# Substitutions in an antibody against an ABM domain protein

The target, an ABM domain-containing protein from a Chloroflexota bacterium: MAIARQTVVRHLPGAAKKVEDVLDRLEAHYATFPGYMFGFRYQPTDDAGEMGRIALWRSLADADHAAQQTHTIALRAELNSLIHEKHIERVLEIRGKPQKLLGL

The starting antibody Fv: VH: EVQLVQSGPEVKKPGASIKVSCRASGYTADLIFITWVRQAPGQGLEWMGWIVPQDDKTNSAQKFQGRVTMTTDTSTSTAYMEVRSLRSDDTAVYYCARLEVYFDTGSWDDYWGQGTLVTVSS VL: DIVMTQSPLSLPVTLGQPASISCRSSRGLVDPFGIGFLNWFQQRPGQSPRRLIHNMSKRDSGVPDRFSGSGSRTDFTLKISRVEAEDVGVYYCMQDLQDPHTFGQGTKVEIK

Structure prediction before any mutation:
């Protein structure tokens, strides 16, 4: 059953670019594993200190397998050195009737 | 600088268990993983898995799952690796190591324990 | 599991001459940022392993500049530009892209 995984951080002052780099390296790493569908970084339009990413996985088991990898854990440790508190991870059940958008 | 000192060599019979210790000293603040690697006599290196001392998370290669337990004692900065139900093909030198690489953060040297020879024979 | 294949498995060398060791992976090890998840280790007789090269081509601290690493996607090379007596030992490539991390079979370097 497909799921979405969300990472939410609040970066330290001056660390925004380094956090973006770590999140993009996480994306590249996740893309090497089965079950990864797609993902993107985001920033709330009303909060310059928050940043995050969302990734879709074909199953929770696939997402968990990637989360347990050595390089994933190393990147998350690096991420935690650049943020006010530890990153927050959420697994989101996809609800409703998702529709495709032209141009994705 | 990190130093890793392991327990001494041991001889075991098939079916027994062995617990190898690895004490970390020196500058350990940046130590994310303690990694275990073994080497059978005359053979190559084999990655076994690791433990994250800060939160006791572990991962091991599938061939060892169910037989290997990795633990830490943070009060003594010591990692342990236990192999149960020993077989003769578990005869090897067992190493603990710090092997993680940090990209673009400067030089991150590896550190290895001296190795622990475990001999399994009847 | 990612399979790592080294060649040659035995490499007799002449002091002062170049030496080259190849390593091939069963999948690509270089990411879109150019990071190569390929390492080279040296194990001198009777000693613990020591990393020479990380990230495909970056020398670890204290590693002489006669050692260099290169490669692309699945094909990697360790070069010793001028072999010295202290270079005797077994050399291993290792991938750290995915768990389990896996080593090549090793290349034994010895002086002719």
């Amino acid at each position: 059953m497909a799921i979405a995984r969300q990472t939410v951080v609040r970066h330290l002052p001056g660390a925004a670019k380094k956090v973006e780099d770590v999140l993009d390296r996480l994306e590249a790493h996740y893309a090497t594993f089965p079950g990864y569908m797609f993902g993107f970084r985001y920033q709330p339009t009303d909060d310059a200190g928050e940043m995050g990413r969302i990734a879709l996985w074909r199953s929770l088991a696939d997402a968990d397998h990637a989360a347990q990898q050595t390089h994933t854990i190393a990147l998350r440790a690096e991420l935690n050195s650049l943020i006010h508190e530890k990153h927050i991870e959420r697994v989101l059940e996809i609800r409703g009737k998702p529709q495709k958008l032209l141009g994705l | 600088e990190v130093q890793l000192v392991q327990s001494g060599p041991e001889v075991k019979k098939p079916g027994a268990s062995i617990k190898v210790s690895c004490r970390a000293s020196g500058y350990t603040a940046d130590l994310i993983f303690i990694t275990w690697v073994r080497q059978a006599p005359g053979q190559g290196l084999e990655w076994m898995g690791w433990i994250v001392p800060q939160d006791d998370k572990t991962n091991s290669a599938q061939k060892f799952q169910g037989r290997v337990t990795m633990t830490t004692d943070t009060s003594t900065s010591t990692a342990y690796m236990e192999v149960r139900s020993l077989r003769s093909d578990d005869t090897a030198v067992y190493y603990c190591a710090r092997l993680e690489v940090y990209f673009d953060t400067g030089s991150w040297d590896d550190y290895w324990g001296q190795g622990t020879l475990v001999t399994v024979s009847s | 599991d990612i399979v790592m294949t080294q060649s040659p498995l035995s490499l007799p060398v002449t002091l002062g001459q170049p030496a080259s060791i190849s390593c091939r992976s069963s999948r690509g090890l270089v990411d879109p940022f150019g990071i190569g998840f390929l390492n080279w280790f040296q194990q001198r007789p009777g000693q613990s392993p020591r990393r020479l090269i990380h990230n495909m081509s970056k020398r670890d601290s204290g590693v002489p500049d006669r050692f260099s690493g290169s490669g692309s996607r699945t094909d990697f090379t360790l070069k010793i530009s001028r072999v010295e007596a202290e270079d005797v030992g077994v050399y291993y490539c290792m991938q750290d892209l995915q768990d389990p991390h896996t080593f090549g079979q090793g290349t034994k370097v010895e002086i002719k």

The site spans two mostly helical stretches of the target, roughly D24 to P34 and H65 to S81. Antibody residues carry H: or L: for the heavy or light chain, numbered sequentially along each; target residues have no prefix. All structures and binding changes here come from computer modelling, not experiment. Each mutant is built on the reference, the best design so far, and compared with it.

## L:D99T

L:D99 hydrogen-bonds to T70 and, through its own backbone, to Q69. What does threonine do here?

Prediction: Predicted affinity falls, and the reference stands. Threonine bonds to Q69 but lets go of T70. Its branched side chain probably suits this spot less well, despite new bonds from H:N59 and L:H101.

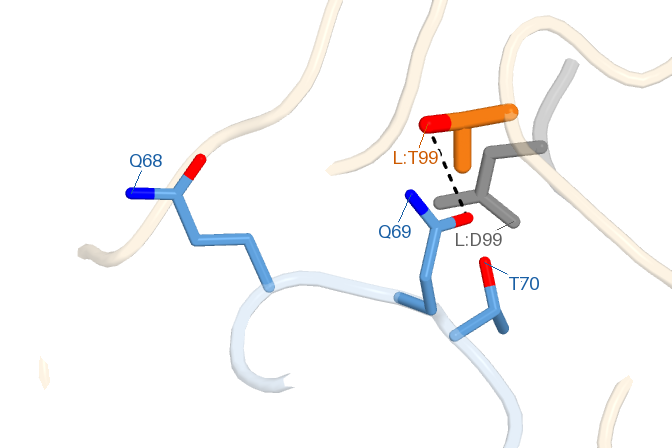
L:D99T, with the old side chain gray, the new one orange, and target residues Q68, Q69 and T70 blue. Only one of the repeated predictions is pictured each time, with dashes for its possible hydrogen bonds; only those that persist from model to model count as bonds in the text.

## H:V52R/L:P32M/L:Q98N

H:V52 grazes I73, L:P32 rests against A28, and L:Q98 bonds to T32 while touching F33. What if all three change?

Prediction: The combination is predicted to be very harmful and is dropped. The antibody cannot be placed reliably, so no contacts reveal which substitution is responsible.

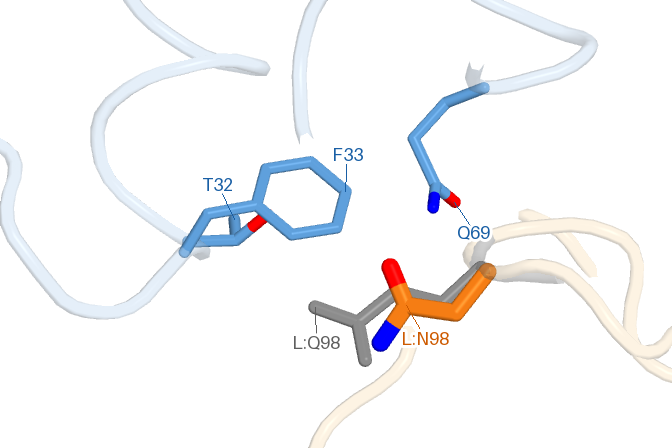
L:Q98N laid onto the reference pose, with T32, F33 and Q69.

## L:Q98R

How does arginine compare with L:Q98 beside T32 and F33?

Prediction: It is predicted to be harmless, without displacing the reference. Arginine preserves the bonds to T32 and the F33 contact, suggesting room for a longer polar side chain.

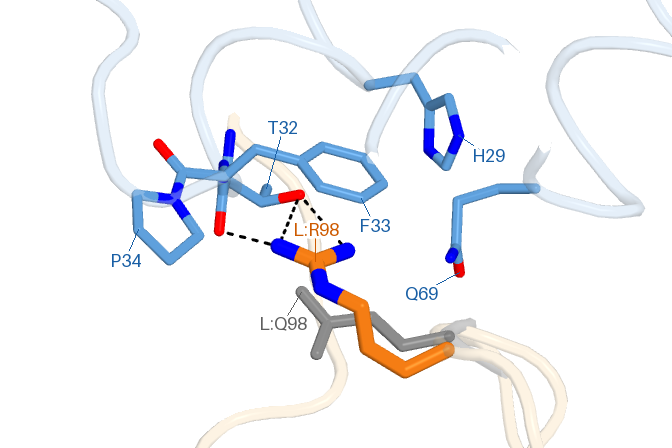
L:Q98R with H29, T32, F33, P34 and Q69.

## L:F33Y

L:F33, in CDR-L1, lies against D24, R25 and A28. What comes of adding a hydroxyl?

Prediction: Predicted affinity rises, and this mutant becomes the reference. Tyrosine gives up A28 but stays against D24 and R25, and a new hydrogen bond to D21 plausibly contributes to the gain. Elsewhere, H:D104 meets E78.

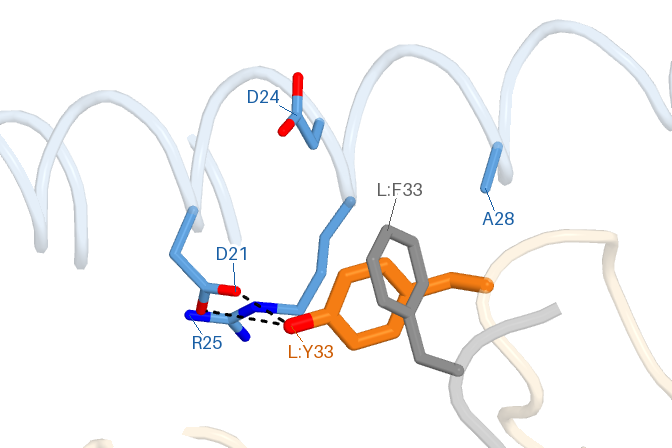
L:F33Y with D21, D24, R25 and A28.

## H:Y102K

H:Y102, in CDR-H3, leans on H71. What happens with lysine?

Prediction: Predicted affinity falls sharply, so tyrosine stays. No dependable binding arrangement emerges; a flexible, charged chain may be a poor replacement for a ring beside histidine.

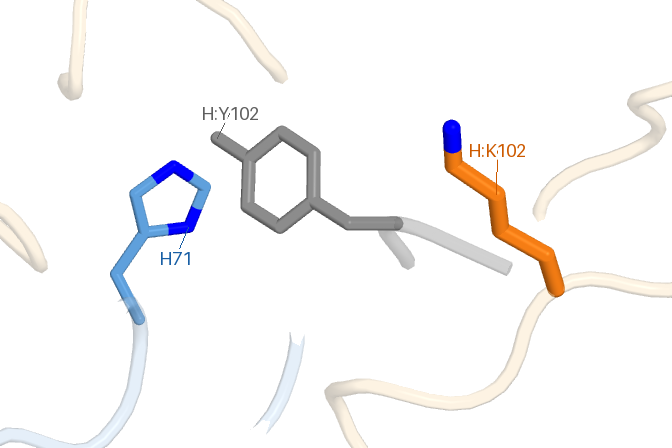
H:Y102K laid onto the reference pose, with H71.

## H:I32V/H:F33P/L:D99K

H:I32 touches A77, H:F33 covers T70 and I73, and L:D99 bonds to Q69 and T70. How do valine, proline and lysine fare?

Prediction: Together they are predicted to be severely harmful and are discarded. The binding geometry becomes uncertain. Removing both a ring and a hydrogen-bond acceptor around T70 is a possible cause.

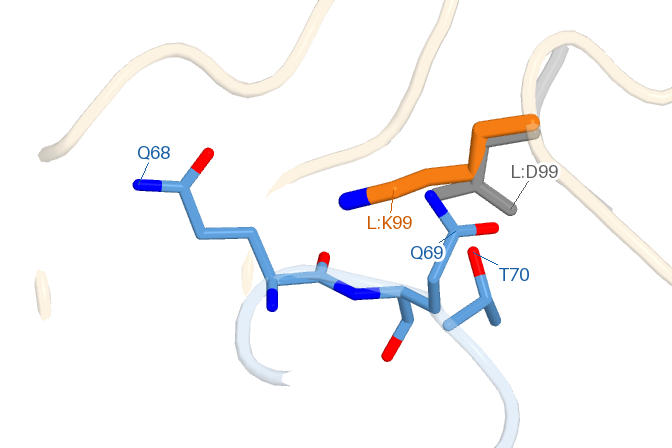
L:D99K laid onto the reference pose, with Q68, Q69 and T70.

## H:F33S/H:Y102W/L:Q98Y

H:F33 contacts T70 and I73, H:Y102 meets H71, and L:Q98 engages T32 and F33. What follows from serine, tryptophan and tyrosine?

Prediction: Predicted affinity falls steeply, leaving the reference unchanged. The antibody shifts: serine finds no lasting partner, tryptophan meets A74, and tyrosine bonds to T32 while touching H29 and F33. The bonds from H:W50 to T70 and L:Y33 to D21 disappear. Lost aromatic cover over T70 may contribute.

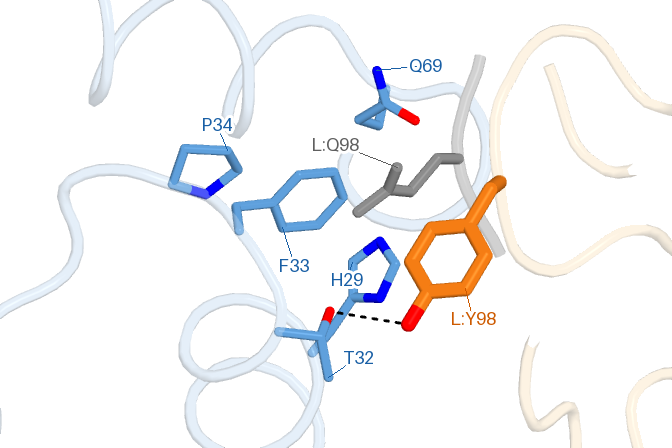
L:Q98Y with H29, T32, F33, P34 and Q69.

## H:I32F/H:W50Y/L:Y33E

H:I32 touches A77, H:W50 bonds to T70 beside I73, and L:Y33 bonds to D21 beside D24 and R25. What does replacing them do?

Prediction: The set is predicted to be harmful and is not kept. Phenylalanine still touches A77, while H:Y50 trades the T70 bond for one to the Q68 backbone. Glutamate lands near the likewise negative D24, so repulsion may share the blame.

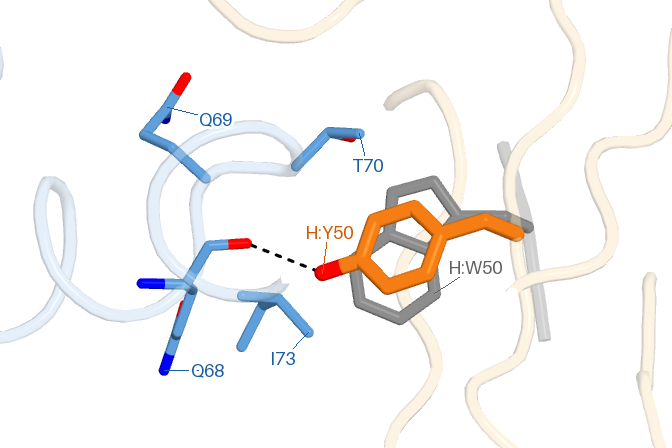
H:W50Y with Q68, Q69, T70 and I73.

## H:N59M/L:F37Y/L:H101K

H:N59 brushes Q68, L:F37 sits against H71, and L:H101 against T70. How does this trio of substitutions compare?

Prediction: Predicted affinity falls, and the reference holds. Each position keeps its partner, and tyrosine adds a bond to H71. Elsewhere, H:D104 loses E78 and L:D99 fits less closely against Q69, but the contacts offer no clear explanation.

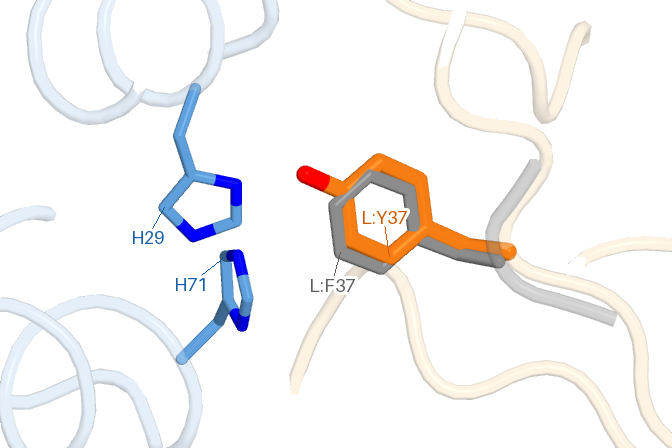
L:F37Y with H29 and H71.

## L:D99F

L:D99, in CDR-L3, bonds to Q69 and T70. What if phenylalanine takes its place?

Prediction: The substitution is predicted to be highly harmful, so aspartate remains. The complex has no trustworthy arrangement. A bulky ring unable to make aspartate's hydrogen bonds probably disrupts this polar spot.

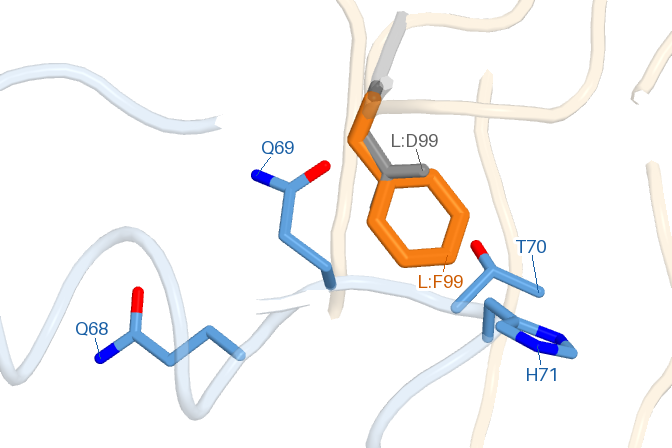
L:D99F laid onto the reference pose, with Q68, Q69, T70 and H71.

## L:R27Y/L:F37Y

In CDR-L1, L:R27 bonds to the T32 backbone and L:F37 touches H71. What does tyrosine do at both positions?

Prediction: The pair is predicted to be helpful and enters the reference. L:Y27 keeps the T32 bond, while L:Y37 retains H71 and bonds to H29. H:I32 and H:V101 also gain contact with A74. Bridging the two helices may help, although L:F37Y also appears in an earlier losing mutant and is never tested alone.

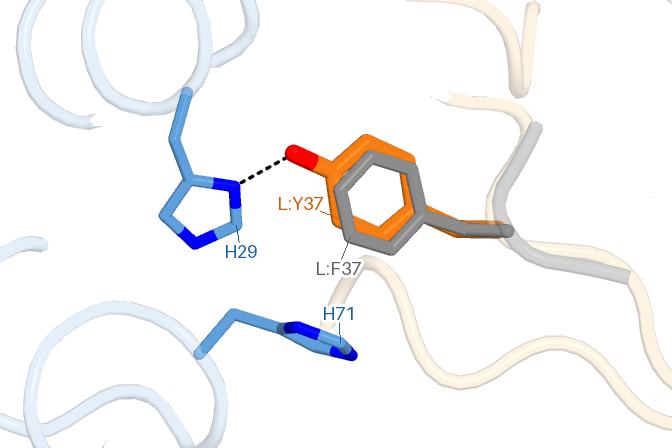
L:F37Y with H29 and H71.

## L:D31S/L:D96Q

L:D31 touches A28, and L:D96 hydrogen-bonds to H71. What happens when both become neutral?

Prediction: Predicted affinity falls a long way, and neither substitution is kept. The antibody's placement is unresolved. Disturbing the H71 bond with a longer, uncharged side chain is one plausible reason.

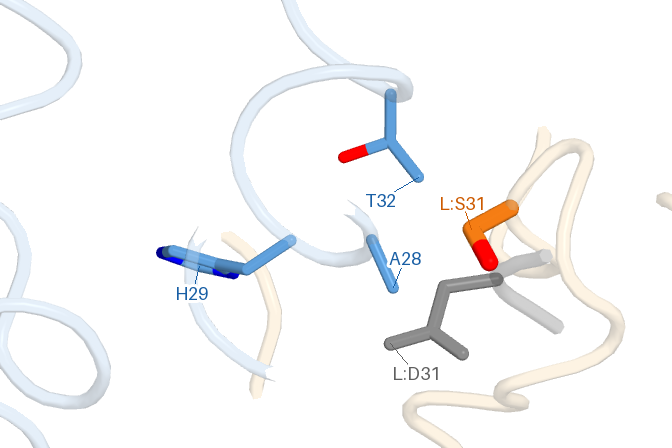
L:D31S with A28, H29 and T32.

## H:D110Y/L:D31N/L:D99N

H:D110 has no persistent target partner, L:D31 touches A28, and L:D99 bonds to Q69 and T70. What comes of replacing these aspartates?

Prediction: Predicted affinity rises, making this the reference. H:Y110 stays clear of the target and L:N31 keeps A28. L:N99 bonds to Q69 and T70 and adds the Q68 backbone. Heavy-chain contacts rearrange, with H:L31 meeting A74 and H:F103 meeting A77 and E78. Asparagine's similar shape and added hydrogen-bond donor may help, as may reduced negative charge, but no substitution can be credited individually.

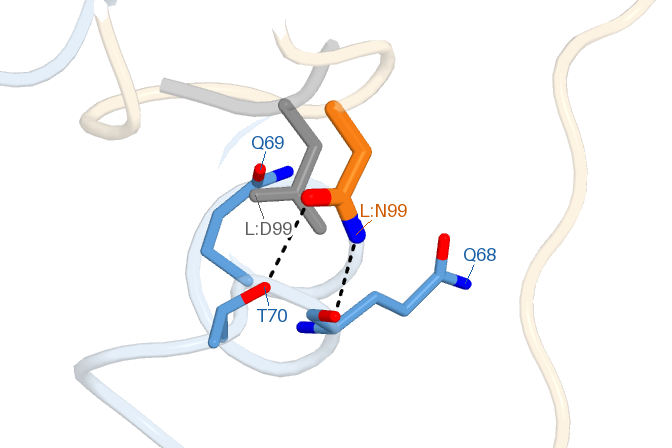
L:D99N with Q68, Q69 and T70.

## H:F33R/H:K57Y/L:L97D

H:F33 covers T70 and I73, H:K57 touches I73, and L:L97 lies against T32 and F33. How do arginine, tyrosine and aspartate fare?

Prediction: They are predicted to be strongly harmful, and the reference is retained. In a shifted pose, arginine bonds to T70, tyrosine to Q68, and aspartate to H65 and Q69, while H:W50 and L:Y27 lose their bonds. The new polar links apparently cannot make up for putting charges at hydrophobic contacts.

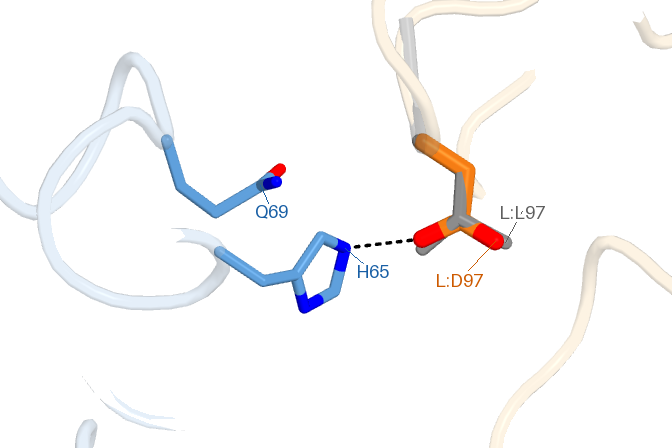
L:L97D with H65 and Q69, the old binder laid onto the new pose.

## L:Y33M

L:Y33 now rests against D24, R25 and A28, without its earlier D21 bond. What does methionine do?

Prediction: Predicted affinity holds about level, and tyrosine stays. Methionine touches R25 and A28, suggesting that nonpolar contact suffices in this background.

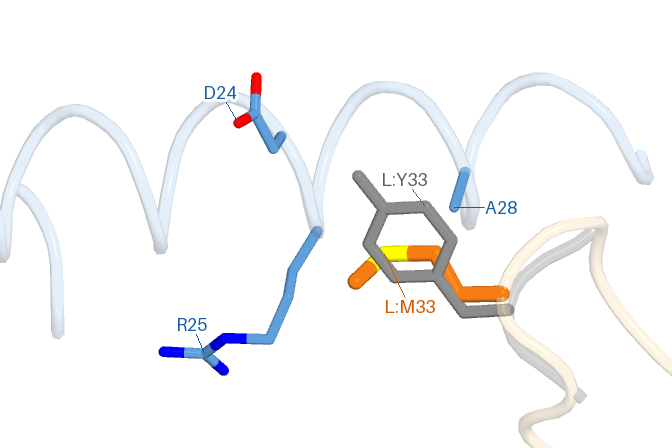
L:Y33M with D24, R25 and A28.

## What does this target want from a binder?

The best design carries H:D110Y/L:R27Y/L:D31N/L:F33Y/L:F37Y/L:D99N. Its interface is confidently modelled, and its predicted affinity is far above that of the start.

Its sequence: VH: EVQLVQSGPEVKKPGASIKVSCRASGYTADLIFITWVRQAPGQGLEWMGWIVPQDDKTNSAQKFQGRVTMTTDTSTSTAYMEVRSLRSDDTAVYYCARLEVYFDTGSWDYYWGQGTLVTVSS VL: DIVMTQSPLSLPVTLGQPASISCRSSYGLVNPYGIGYLNWFQQRPGQSPRRLIHNMSKRDSGVPDRFSGSGSRTDFTLKISRVEAEDVGVYYCMQDLQNPHTFGQGTKVEIK

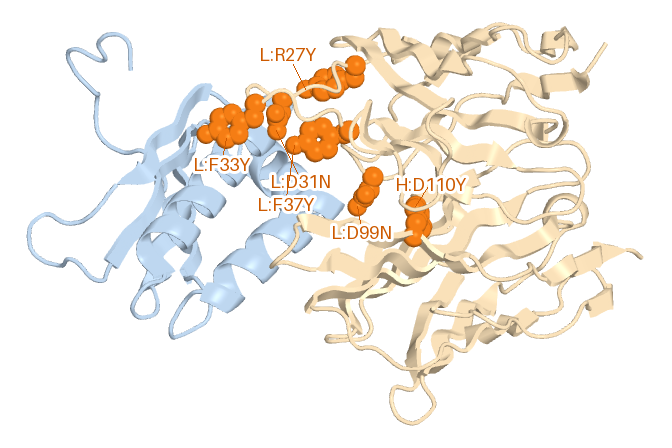
The final complex, target pale blue and binder pale orange, with side chains that differ from the start as orange spheres.

Around T70 and I73, the predictions favor aromatic cover from H:F33 and H:W50, beside a compact hydrogen-bonding asparagine or aspartate at L:99. Near H71 they favor keeping H:Y102 and L:D96, with L:Y37 reaching across to H29. Along the other helix, they prefer tyrosine to phenylalanine at L:33, though methionine matches it in the final background. By T32, they accept L:Y27 and either glutamine or arginine at L:98.

Single substitutions argue against threonine or phenylalanine at L:99 and lysine at H:102. Combined mutants argue, less directly, against removing the H:F33 ring or placing acids at L:33 and L:97. Overall, the predictions favor added hydrogen bonds that leave the existing hold on T70 and H71 intact.